Scientist: The target is an HTH arsR-type domain-containing protein: MIDKCDISSVDEQTAGRVASLFESLSDPTRVRIISALVAGEVNVGDLVQAMGLSKSAISHQLRGLRDKRVIRARKKGRKVFISLDDEHISELFKRGLDHVCHE

The starting nanobody, numbered sequentially along its chain, is: DVQLVESGGGLVQAGGSLRLSCAASGFSVSDAQLYWGRQAPGKGREWVSFIIGLFGLKAYASSVKGRFTISRDNAKNTLYLQMNNLKPEDTALYYCAKRNGKYDPEDPFSWGQGTQVTVSS

A model of the two together, with the target as the first chain:
């Protein structure tokens, strides 16, 4: 099960899921959101302030990212916190950033 | 261990400038969630500014926007607050804070001891 996704046995459905993941990261606004989450979870209100966009625009972006399992959410009281879904998302982002900054 | 040590406070005339520093250890400032807060005598604590993420996304309280600038120096592992056009109402104990943990409802902040800023008329 863990090894079913090794490179020698990737089927077309899995390739499509990987492509969908990369496509979900292909927007500068979503990239900026992900960059804020690398070190840990962020309160949605703080993210909205830091992004300088409307709450509805940010909420729309977050819904899309959550639907594609790029981020996850939890509630504490009336506050909502978001984080990257797991370390694989963080590493994927960092590798992309490293590539772009390599010259 | 996480430590935050503020410096750069002092007495300054209204209209003047100060730069506060927050030397961090035990973590990297380059991607942390970092805050400047303040507490004036007889008043509650208020946040002033914060910086988050690898791109350094910043926000400011309305009372300081346009006058204060948050920044960080990754090589020195230090957070800064540049305060310009200071007013007597900016007089307060200024402290930096880091949000600990990633995904924990009980995530505490790590706080510095604070540095006093006094603005005379």
């Amino acid at each position: 099960m863990i090894d079913k996704c090794d490179i020698s046995s990737v089927d077309e459905q899995t390739a499509g899921r990987v492509a969908s993941l990369f496509e979900s990261l292909s927007d500068p606004t979503r990239v900026r959101i992900i960059s804020a989450l690398v070190a840990g979870e962020v309160n949605v209100g703080d993210l909205v302030q830091a992004m300088g966009l409307s709450k509805s625009a940010i909420s729309h972006q977050l819904r899309g990212l959550r639907d594609k399992r790029v981020i996850r959410a939890r509630k504490k009281g009336r506050k909502v916190f978001i984080s990257l879904d797991d370390e694989h998302i963080s590493e994927l982002f960092k590798r992309g950033l490293d590539h772009v900054c390599h010259e | 261990d996480v430590q935050l040590v503020e410096s750069g406070g002092g007495l300054v005339q209204a209209g003047g400038s100060l730069r506060l520093s927050c030397a961090a250890s035990g973590f990297s400032v380059s991607d942390a969630q970092l805050y400047w807060g303040r507490q004036a005598p007889g008043k509650g604590r208020e946040w002033v500014s914060f910086i988050i993420g690898l791109f350094g996304l910043k926000a400011y309280a309305s009372s300081v926007k346009g006058r204060f600038t948050i920044s960080r120096d990754n090589a020195k592992n230090t957070l800064y607050l540049q305060m310009n056009n200071l007013k007597p109402e900016d007089t307060a104990l200024y402290y930096c804070a880091k949000r600990n943990g990633k995904y924990d409802p009980e995530d505490p902040f790590s706080w510095g001891q604070g540095t006093q800023v006094t603005v005379s008329s």

Colleague: All structures and outcomes here are computed, not measured, with each effect reflecting how a prediction rates the interface.

Scientist: What happens with Gln33Leu in the binder's CDR1 and Tyr103Arg in CDR3?

Colleague: That variant is a poorer predicted binder, so the starting design remains the incumbent, our best so far. Binder Gln33 hydrogen-bonds to the backbone of target Gly40 and Glu41 and rests against Val42, while binder Tyr103 only grazes the target. Leucine's side chain cannot make those bonds, which may matter, but the variant has no reliable placement to inspect.

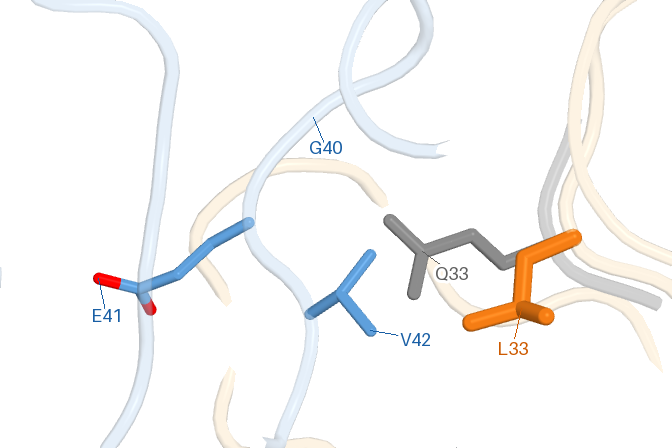
Gln33Leu near target Gly40, Glu41 and Val42, with the old side chain gray, the new one orange and target residues blue. Dashes in these pictures mark polar contacts in a single prediction; a bond that most other predictions lack is treated as absent in the text.

Scientist: And Ile52Met, in CDR2?

Colleague: Predicted binding is about the same, so the incumbent stays. Isoleucine lies against target Ala36 and Ala50. The longer methionine keeps Ala36 and exchanges Ala50 for Val42 and Asp46, apparently an even trade.

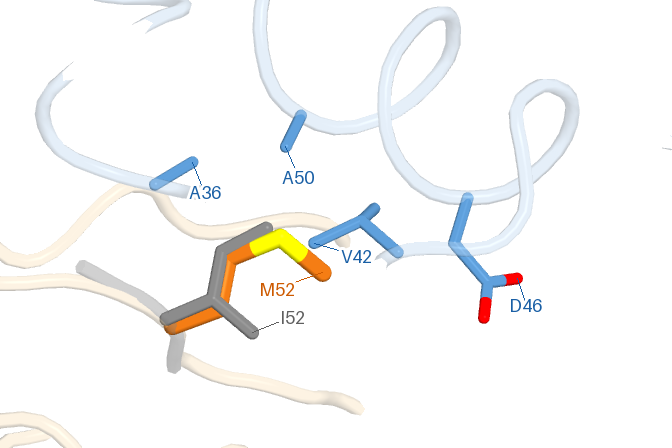
Ile52Met with target Ala36, Val42, Asp46 and Ala50.

Scientist: What about reversing a CDR3 charge with Lys102Asp?

Colleague: It makes a comparable predicted binder. Lysine only brushes target Gly40, Glu41 and Glu87, and aspartate finds no lasting contact, so charge here seems to matter little.

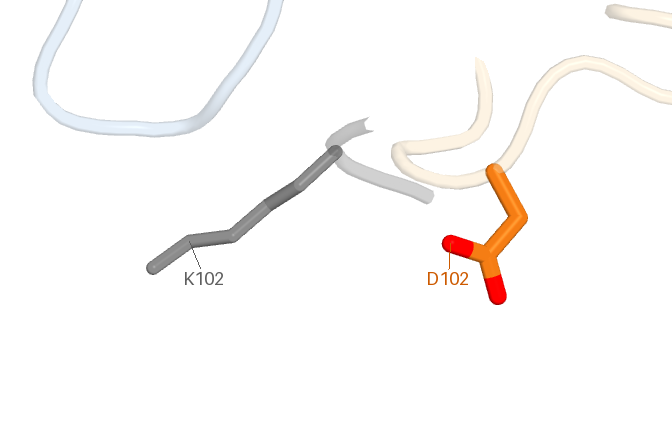
Lys102Asp, with the old binder laid onto the new pose and no target residue close enough to draw.

Scientist: And Lys102Phe at the same position?

Colleague: Again the prediction hardly moves. The ring settles against target Glu41 without evident benefit, and the binder keeps Lys102.

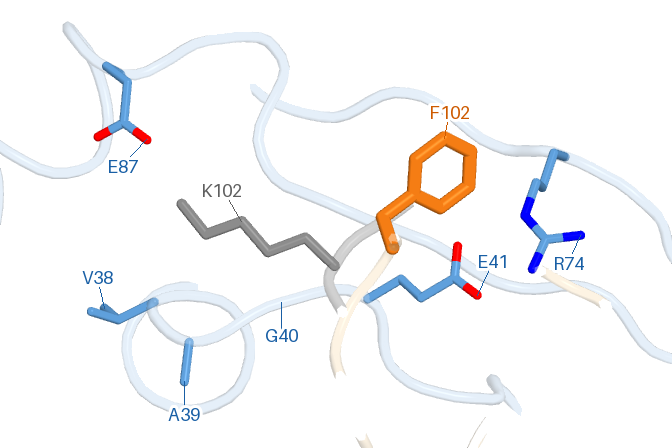
Lys102Phe with target residues including Gly40, Glu41 and Glu87.

Scientist: How do Gln33Asn and Ile52Leu fare together?

Colleague: They give a better predicted binder, which becomes the incumbent. The shorter amide at 33 bonds to the backbone of target Ala36 instead of Gly40 and Glu41. Binder Leu52 keeps target Ala50 but leaves Ala36. Elsewhere, binder Leu54 gains target Leu97, and binder Ala59 gains target Ala50. CDR2 may sit more snugly, though this variant cannot divide the credit.

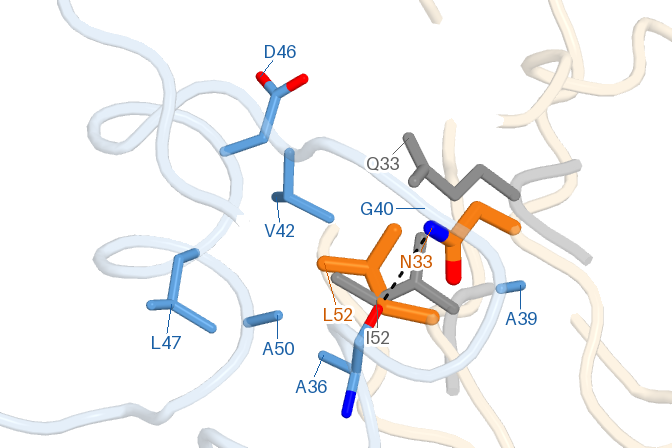
Gln33Asn and Ile52Leu with target residues including Ala36, Gly40 and Ala50.

Scientist: What do Phe50Tyr and Leu57Lys do in CDR2?

Colleague: The result is a far poorer predicted binder, with no dependable pose. In the incumbent, Phe50 lies against target Asp46 and Gln49, and binder Leu57 against target Arg32 and Ala50. Lysine could repel that arginine, or the added hydroxyl could fit badly.

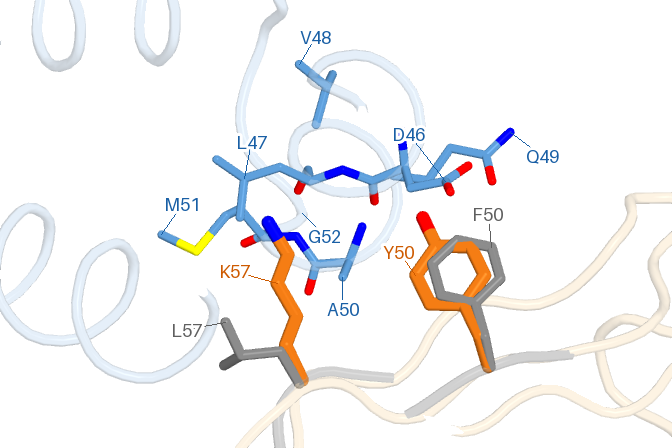
Phe50Tyr and Leu57Lys laid onto the earlier design's pose, near target Asp46, Gln49 and Ala50.

Scientist: And Leu57Phe with Pro105Trp in CDR3?

Colleague: This is also a much poorer predicted binder, and its placement is uncertain. Both mutations add bulk, one where leucine already meets target Arg32 and Ala50, the other where proline skims target Arg74. Crowding at either site is plausible.

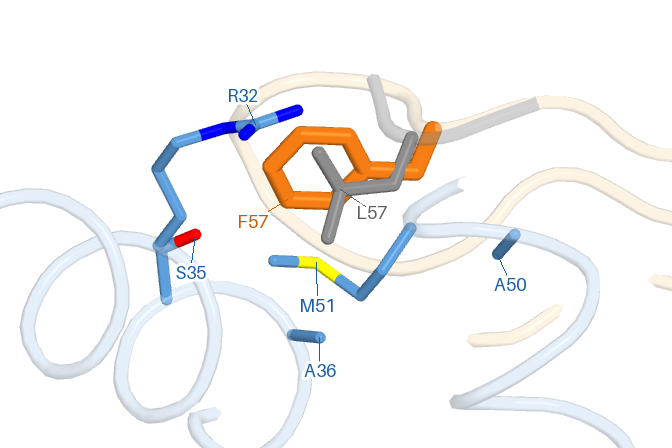
Leu57Phe with target Arg32, Ser35, Ala36, Ala50 and Met51.

Scientist: What about Asn33Tyr with Phe50Arg?

Colleague: Predicted binding is far poorer, and no convincing complex emerges. The pair replaces the small amide bonded to target Ala36 with a large ring, and the ring against target Asp46 with a flexible cation. Arginine could in principle pair with that aspartate, but nearby opposite charges do not guarantee a fit.

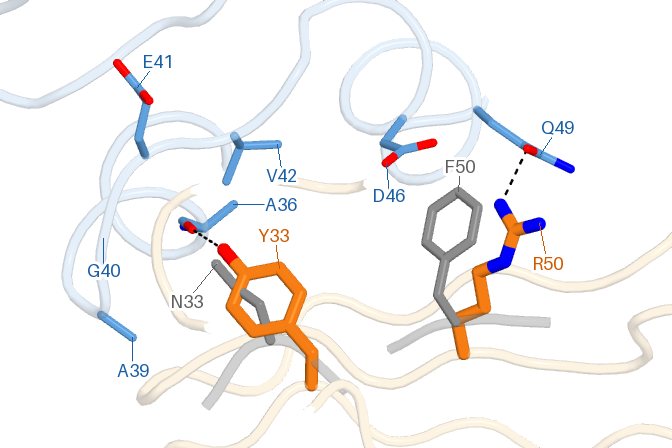
Asn33Tyr and Phe50Arg with target residues including Ala36, Asp46 and Gln49.

Scientist: And Pro105Asp by itself?

Colleague: It is about level with the incumbent as a predicted binder and is not kept. Where proline skims target Arg74, aspartate forms a salt bridge and a backbone hydrogen bond with target Lys76. Binder Leu52 also gains target Ala36, and binder Tyr103 gains target Glu41. The cost of stripping water from the charges may offset these gains.

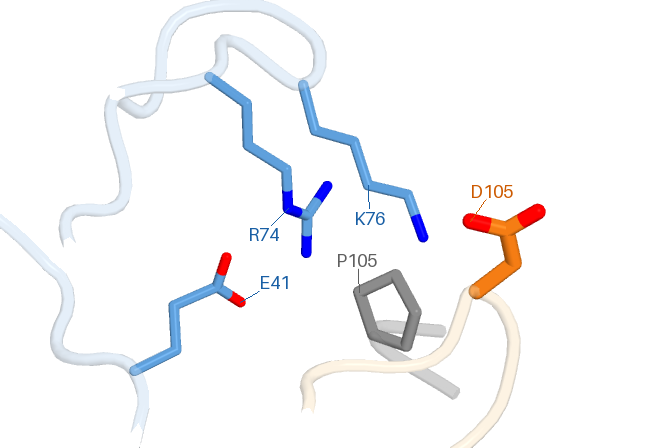
Pro105Asp with target Glu41, Arg74 and Lys76.

Scientist: How about Ala59Ser in CDR2 with Gly101Tyr in CDR3?

Colleague: They make a much poorer predicted binder that cannot be placed reliably. Binder Ala59 sits against target Gln49 and Ala50, while binder Gly101 lightly touches target Ala39, Gly40 and Glu41. Serine adds polarity to a small packing contact, and tyrosine may crowd or reshape the loop. Either could be responsible.

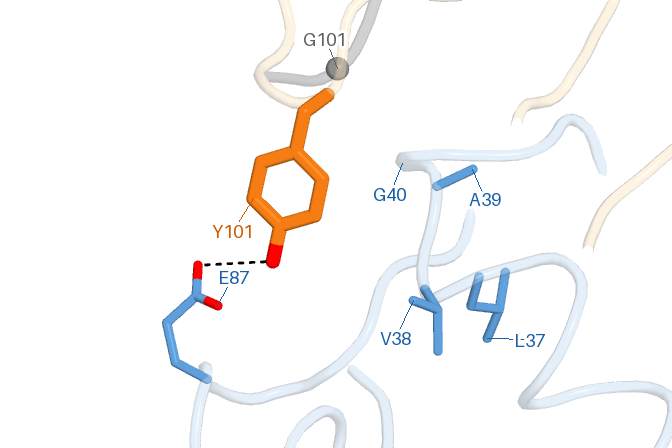
Gly101Tyr with target Leu37, Val38, Ala39, Gly40 and Glu87.

Scientist: What follows from Phe55Ile in CDR2 and Arg99Ser in CDR3?

Colleague: A poorer predicted binder. Phenylalanine spans target Val31, Arg32, Ser35, Phe93 and Leu97, whereas isoleucine reaches only Arg32 and Ser35. Serine gives up arginine's salt bridge and backbone bond with target Glu41, along with its contact with Phe81. Binder Leu57 also loses target Ala50. Both mutated sites lose contacts, so neither takes the blame alone.

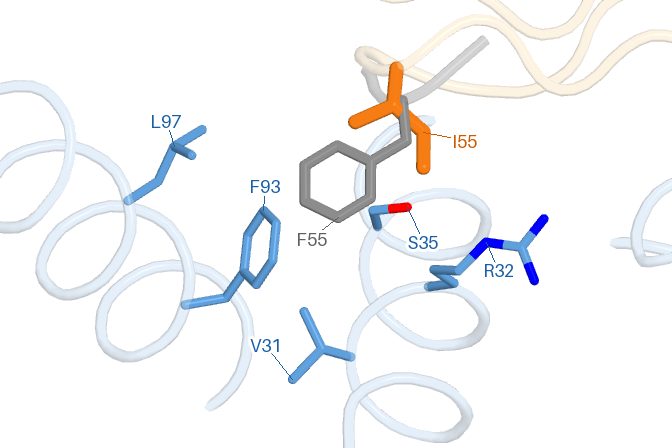
Phe55Ile with target Val31, Arg32, Ser35, Phe93 and Leu97.

Scientist: And Asn33His alone?

Colleague: It is a poorer predicted binder. Histidine keeps the bond to the backbone of target Ala36, adds bonds to the Gly40 and Glu41 backbone, and presses against Ala36, Ala39 and Val42. Binder Leu52 gains target Val42 too. These added contacts do not explain the decline.

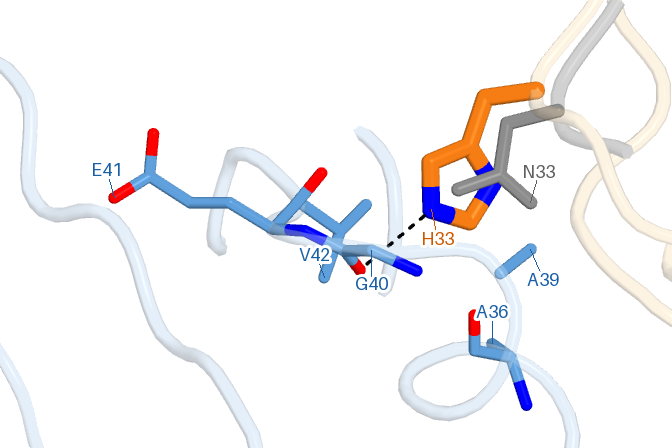
Asn33His with target Ala36, Ala39, Gly40, Glu41 and Val42.

Scientist: What about the CDR2 neighbors Gly53Lys and Leu54Phe?

Colleague: That variant is a far poorer predicted binder, without a trustworthy pose. Binder Gly53 grazes target Ser35 and Ala36, and binder Leu54 meets target Phe93 and Leu97. There may be too little room against these helices for a lysine, a ring, or both.

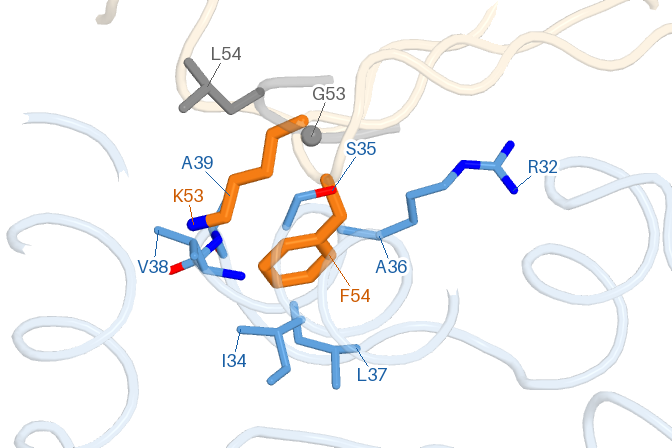
Gly53Lys and Leu54Phe laid onto the earlier design's pose, near target Ser35, Ala36 and Val38.

Scientist: And Leu54Ile?

Colleague: It is a better predicted binder and takes over as incumbent. Isoleucine meets the same target Phe93 and Leu97, but other contacts shift. Binder Asn33 gains target Ala39, and binder Leu52 moves from target Ala50 to Ala36. Binder Tyr35 loses its hydrogen bond to target Asp46, and binder Phe55 loses target Leu97. Branching nearer the backbone may seat the loop better, though the contacts do not settle why.

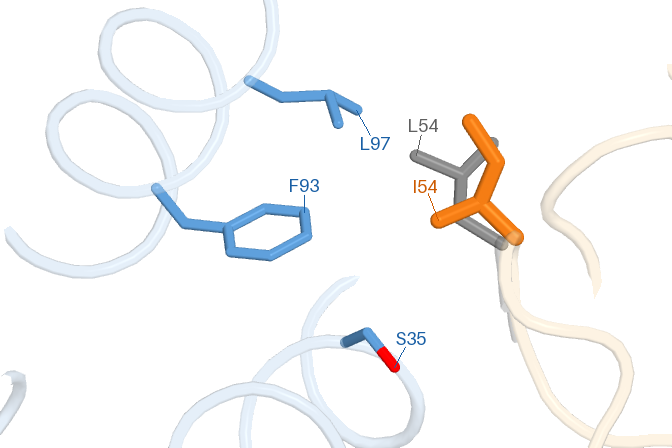
Leu54Ile with target Ser35, Phe93 and Leu97.

Scientist: How do Gly53Glu and Gly101Val fare?

Colleague: Predicted binding is much poorer, and the pose is unresolved. The glycines skim the target, one at Ser35 and Ala36, the other at Gly40 and Glu41. As with the earlier replacements at these positions, side chains may block a close approach or disfavor a backbone shape that glycine allows.

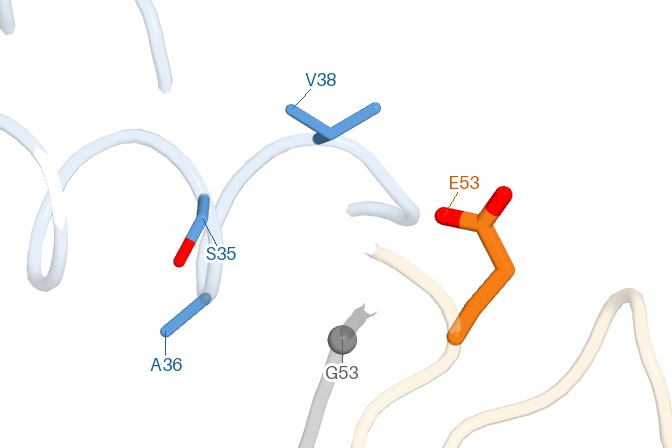
Gly53Glu with target Ser35, Ala36 and Val38.

Scientist: What about Tyr35Asp in CDR1 together with Pro105Asp?

Colleague: This is a far better predicted binder and the new incumbent. Binder Tyr35 only brushes target Asp46, and its replacement has no stable target contact. Binder Asp105 turns a glancing contact with target Lys76 into a salt bridge. Binder Arg99 gains a salt bridge with target Asp46 and loses its bond to the Glu41 backbone. Target Ala50 passes from binder Ala59 to Phe50, and binder Asn33 leaves target Ala39.

Pro105Asp alone is neutral in an earlier incumbent, so its salt bridge is probably not the whole explanation. Binder Asp35 may help indirectly by repositioning Arg99, but no variant isolates it.

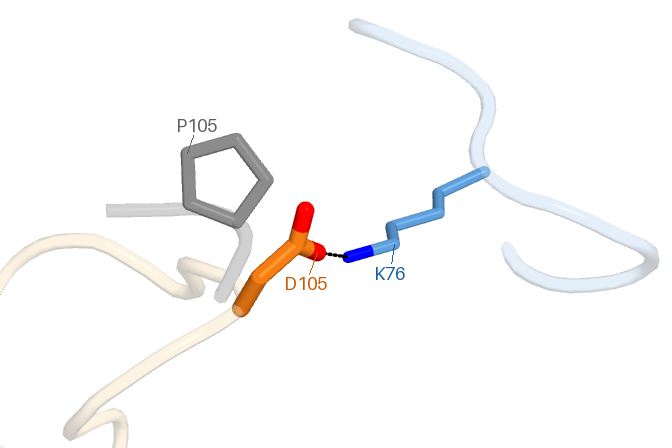
Pro105Asp with target Lys76.

Scientist: And Leu52Ile, restoring the starting residue?

Colleague: The reversion is a poorer predicted binder, so leucine stays. Isoleucine adds target Val42 and Ala50 to the Ala36 contact, and binder Ile54 gains a backbone bond to target Ser35 and contact with Val38. However, binder Asn33 loses its bond to target Ala36, which suggests that leucine at 52 helps that asparagine sit properly.

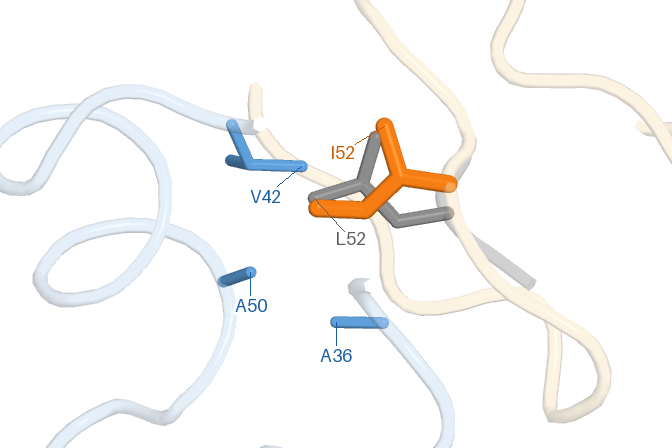
Leu52Ile with target Ala36, Val42 and Ala50.

Scientist: What happens with Phe55Ile and Leu57Asp?

Colleague: They yield a poorer predicted binder. Aspartate turns leucine's contact with target Arg32 into a salt bridge, keeps Ala50 and adds Met51. Binder Ile54 and Ile55 both gain backbone hydrogen bonds with target Ser35. Yet position 55 again loses target Phe93 and Leu97, and the polar gains may not repay that hydrophobic loss.

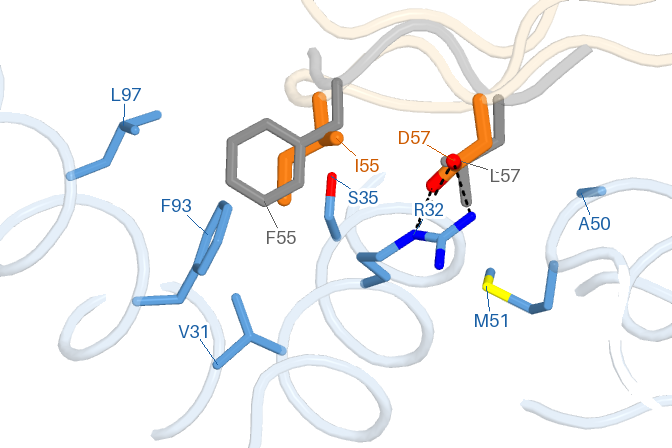
Phe55Ile and Leu57Asp with target residues including Arg32, Ser35, Phe93 and Leu97.

Scientist: And Asn33Leu with Arg99Lys?

Colleague: The pair makes a far poorer predicted binder with no credible placement. Leucine cannot reproduce asparagine's bond to target Ala36. Lysine keeps the charge but lacks arginine's broad hydrogen-bonding group for target Asp46. Either loss could contribute.

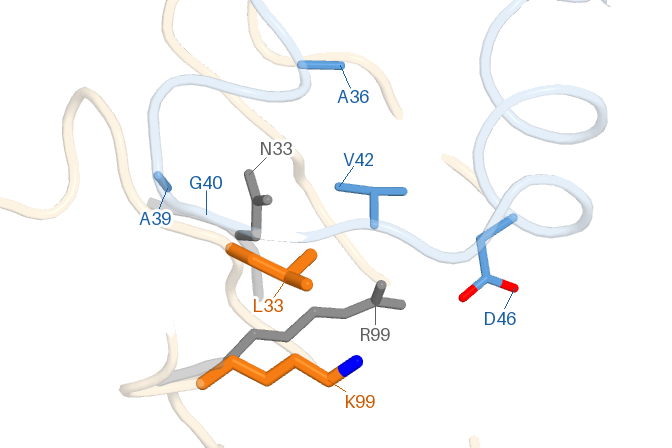
Asn33Leu and Arg99Lys with target Ala36, Ala39, Gly40, Val42 and Asp46.

Scientist: Which design is best overall?

Colleague: The incumbent carrying Gln33Asn, Tyr35Asp, Ile52Leu, Leu54Ile and Pro105Asp. It is a far better predicted binder than the start, with a confidently modelled interface. Its sequence is: DVQLVESGGGLVQAGGSLRLSCAASGFSVSDANLDWGRQAPGKGREWVSFILGIFGLKAYASSVKGRFTISRDNAKNTLYLQMNNLKPEDTALYYCAKRNGKYDDEDPFSWGQGTQVTVSS

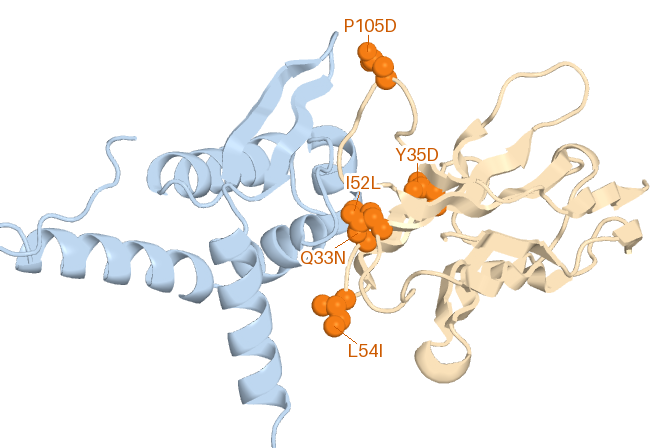
The whole final complex, with the target pale blue, the binder pale orange and side chains that differ from the start as orange spheres.

Scientist: So what does this target want from a binder?

Colleague: The predictions favor a hydrophobic CDR2 laid across the target's helices. Binder Ile54 and the aromatic Phe55 cover target Phe93 and Leu97, with the ring also reaching Val31, Arg32 and Ser35. Binder Phe50, Leu52 and Leu57 extend that surface over target Arg32, Ala36, Asp46 and Ala50, while binder Ala59 and framework Trp47 meet target Gln49. Shape matters even between isomers, with leucine preferred at 52 and isoleucine at 54.

Around that patch, they favor well-placed polar groups: a small amide at binder 33 for the backbone of target Ala36, arginine at 99 for target Asp46, and aspartate at 105 for target Lys76, accompanied by aspartate at 35. Binder Gly101 and Tyr103 add backbone hydrogen bonds with target Glu41, and the tyrosine also engages target Arg74 and Phe81.

The predictions argue against histidine at 33. They also caution against leucine or tyrosine there, replacing the binder's glycines at 53 and 101, removing the ring at 55, or putting charges at 50 and 57, although that evidence comes only from paired mutations. Extra contacts alone are an unreliable guide, since several variants gain them without improving predicted binding.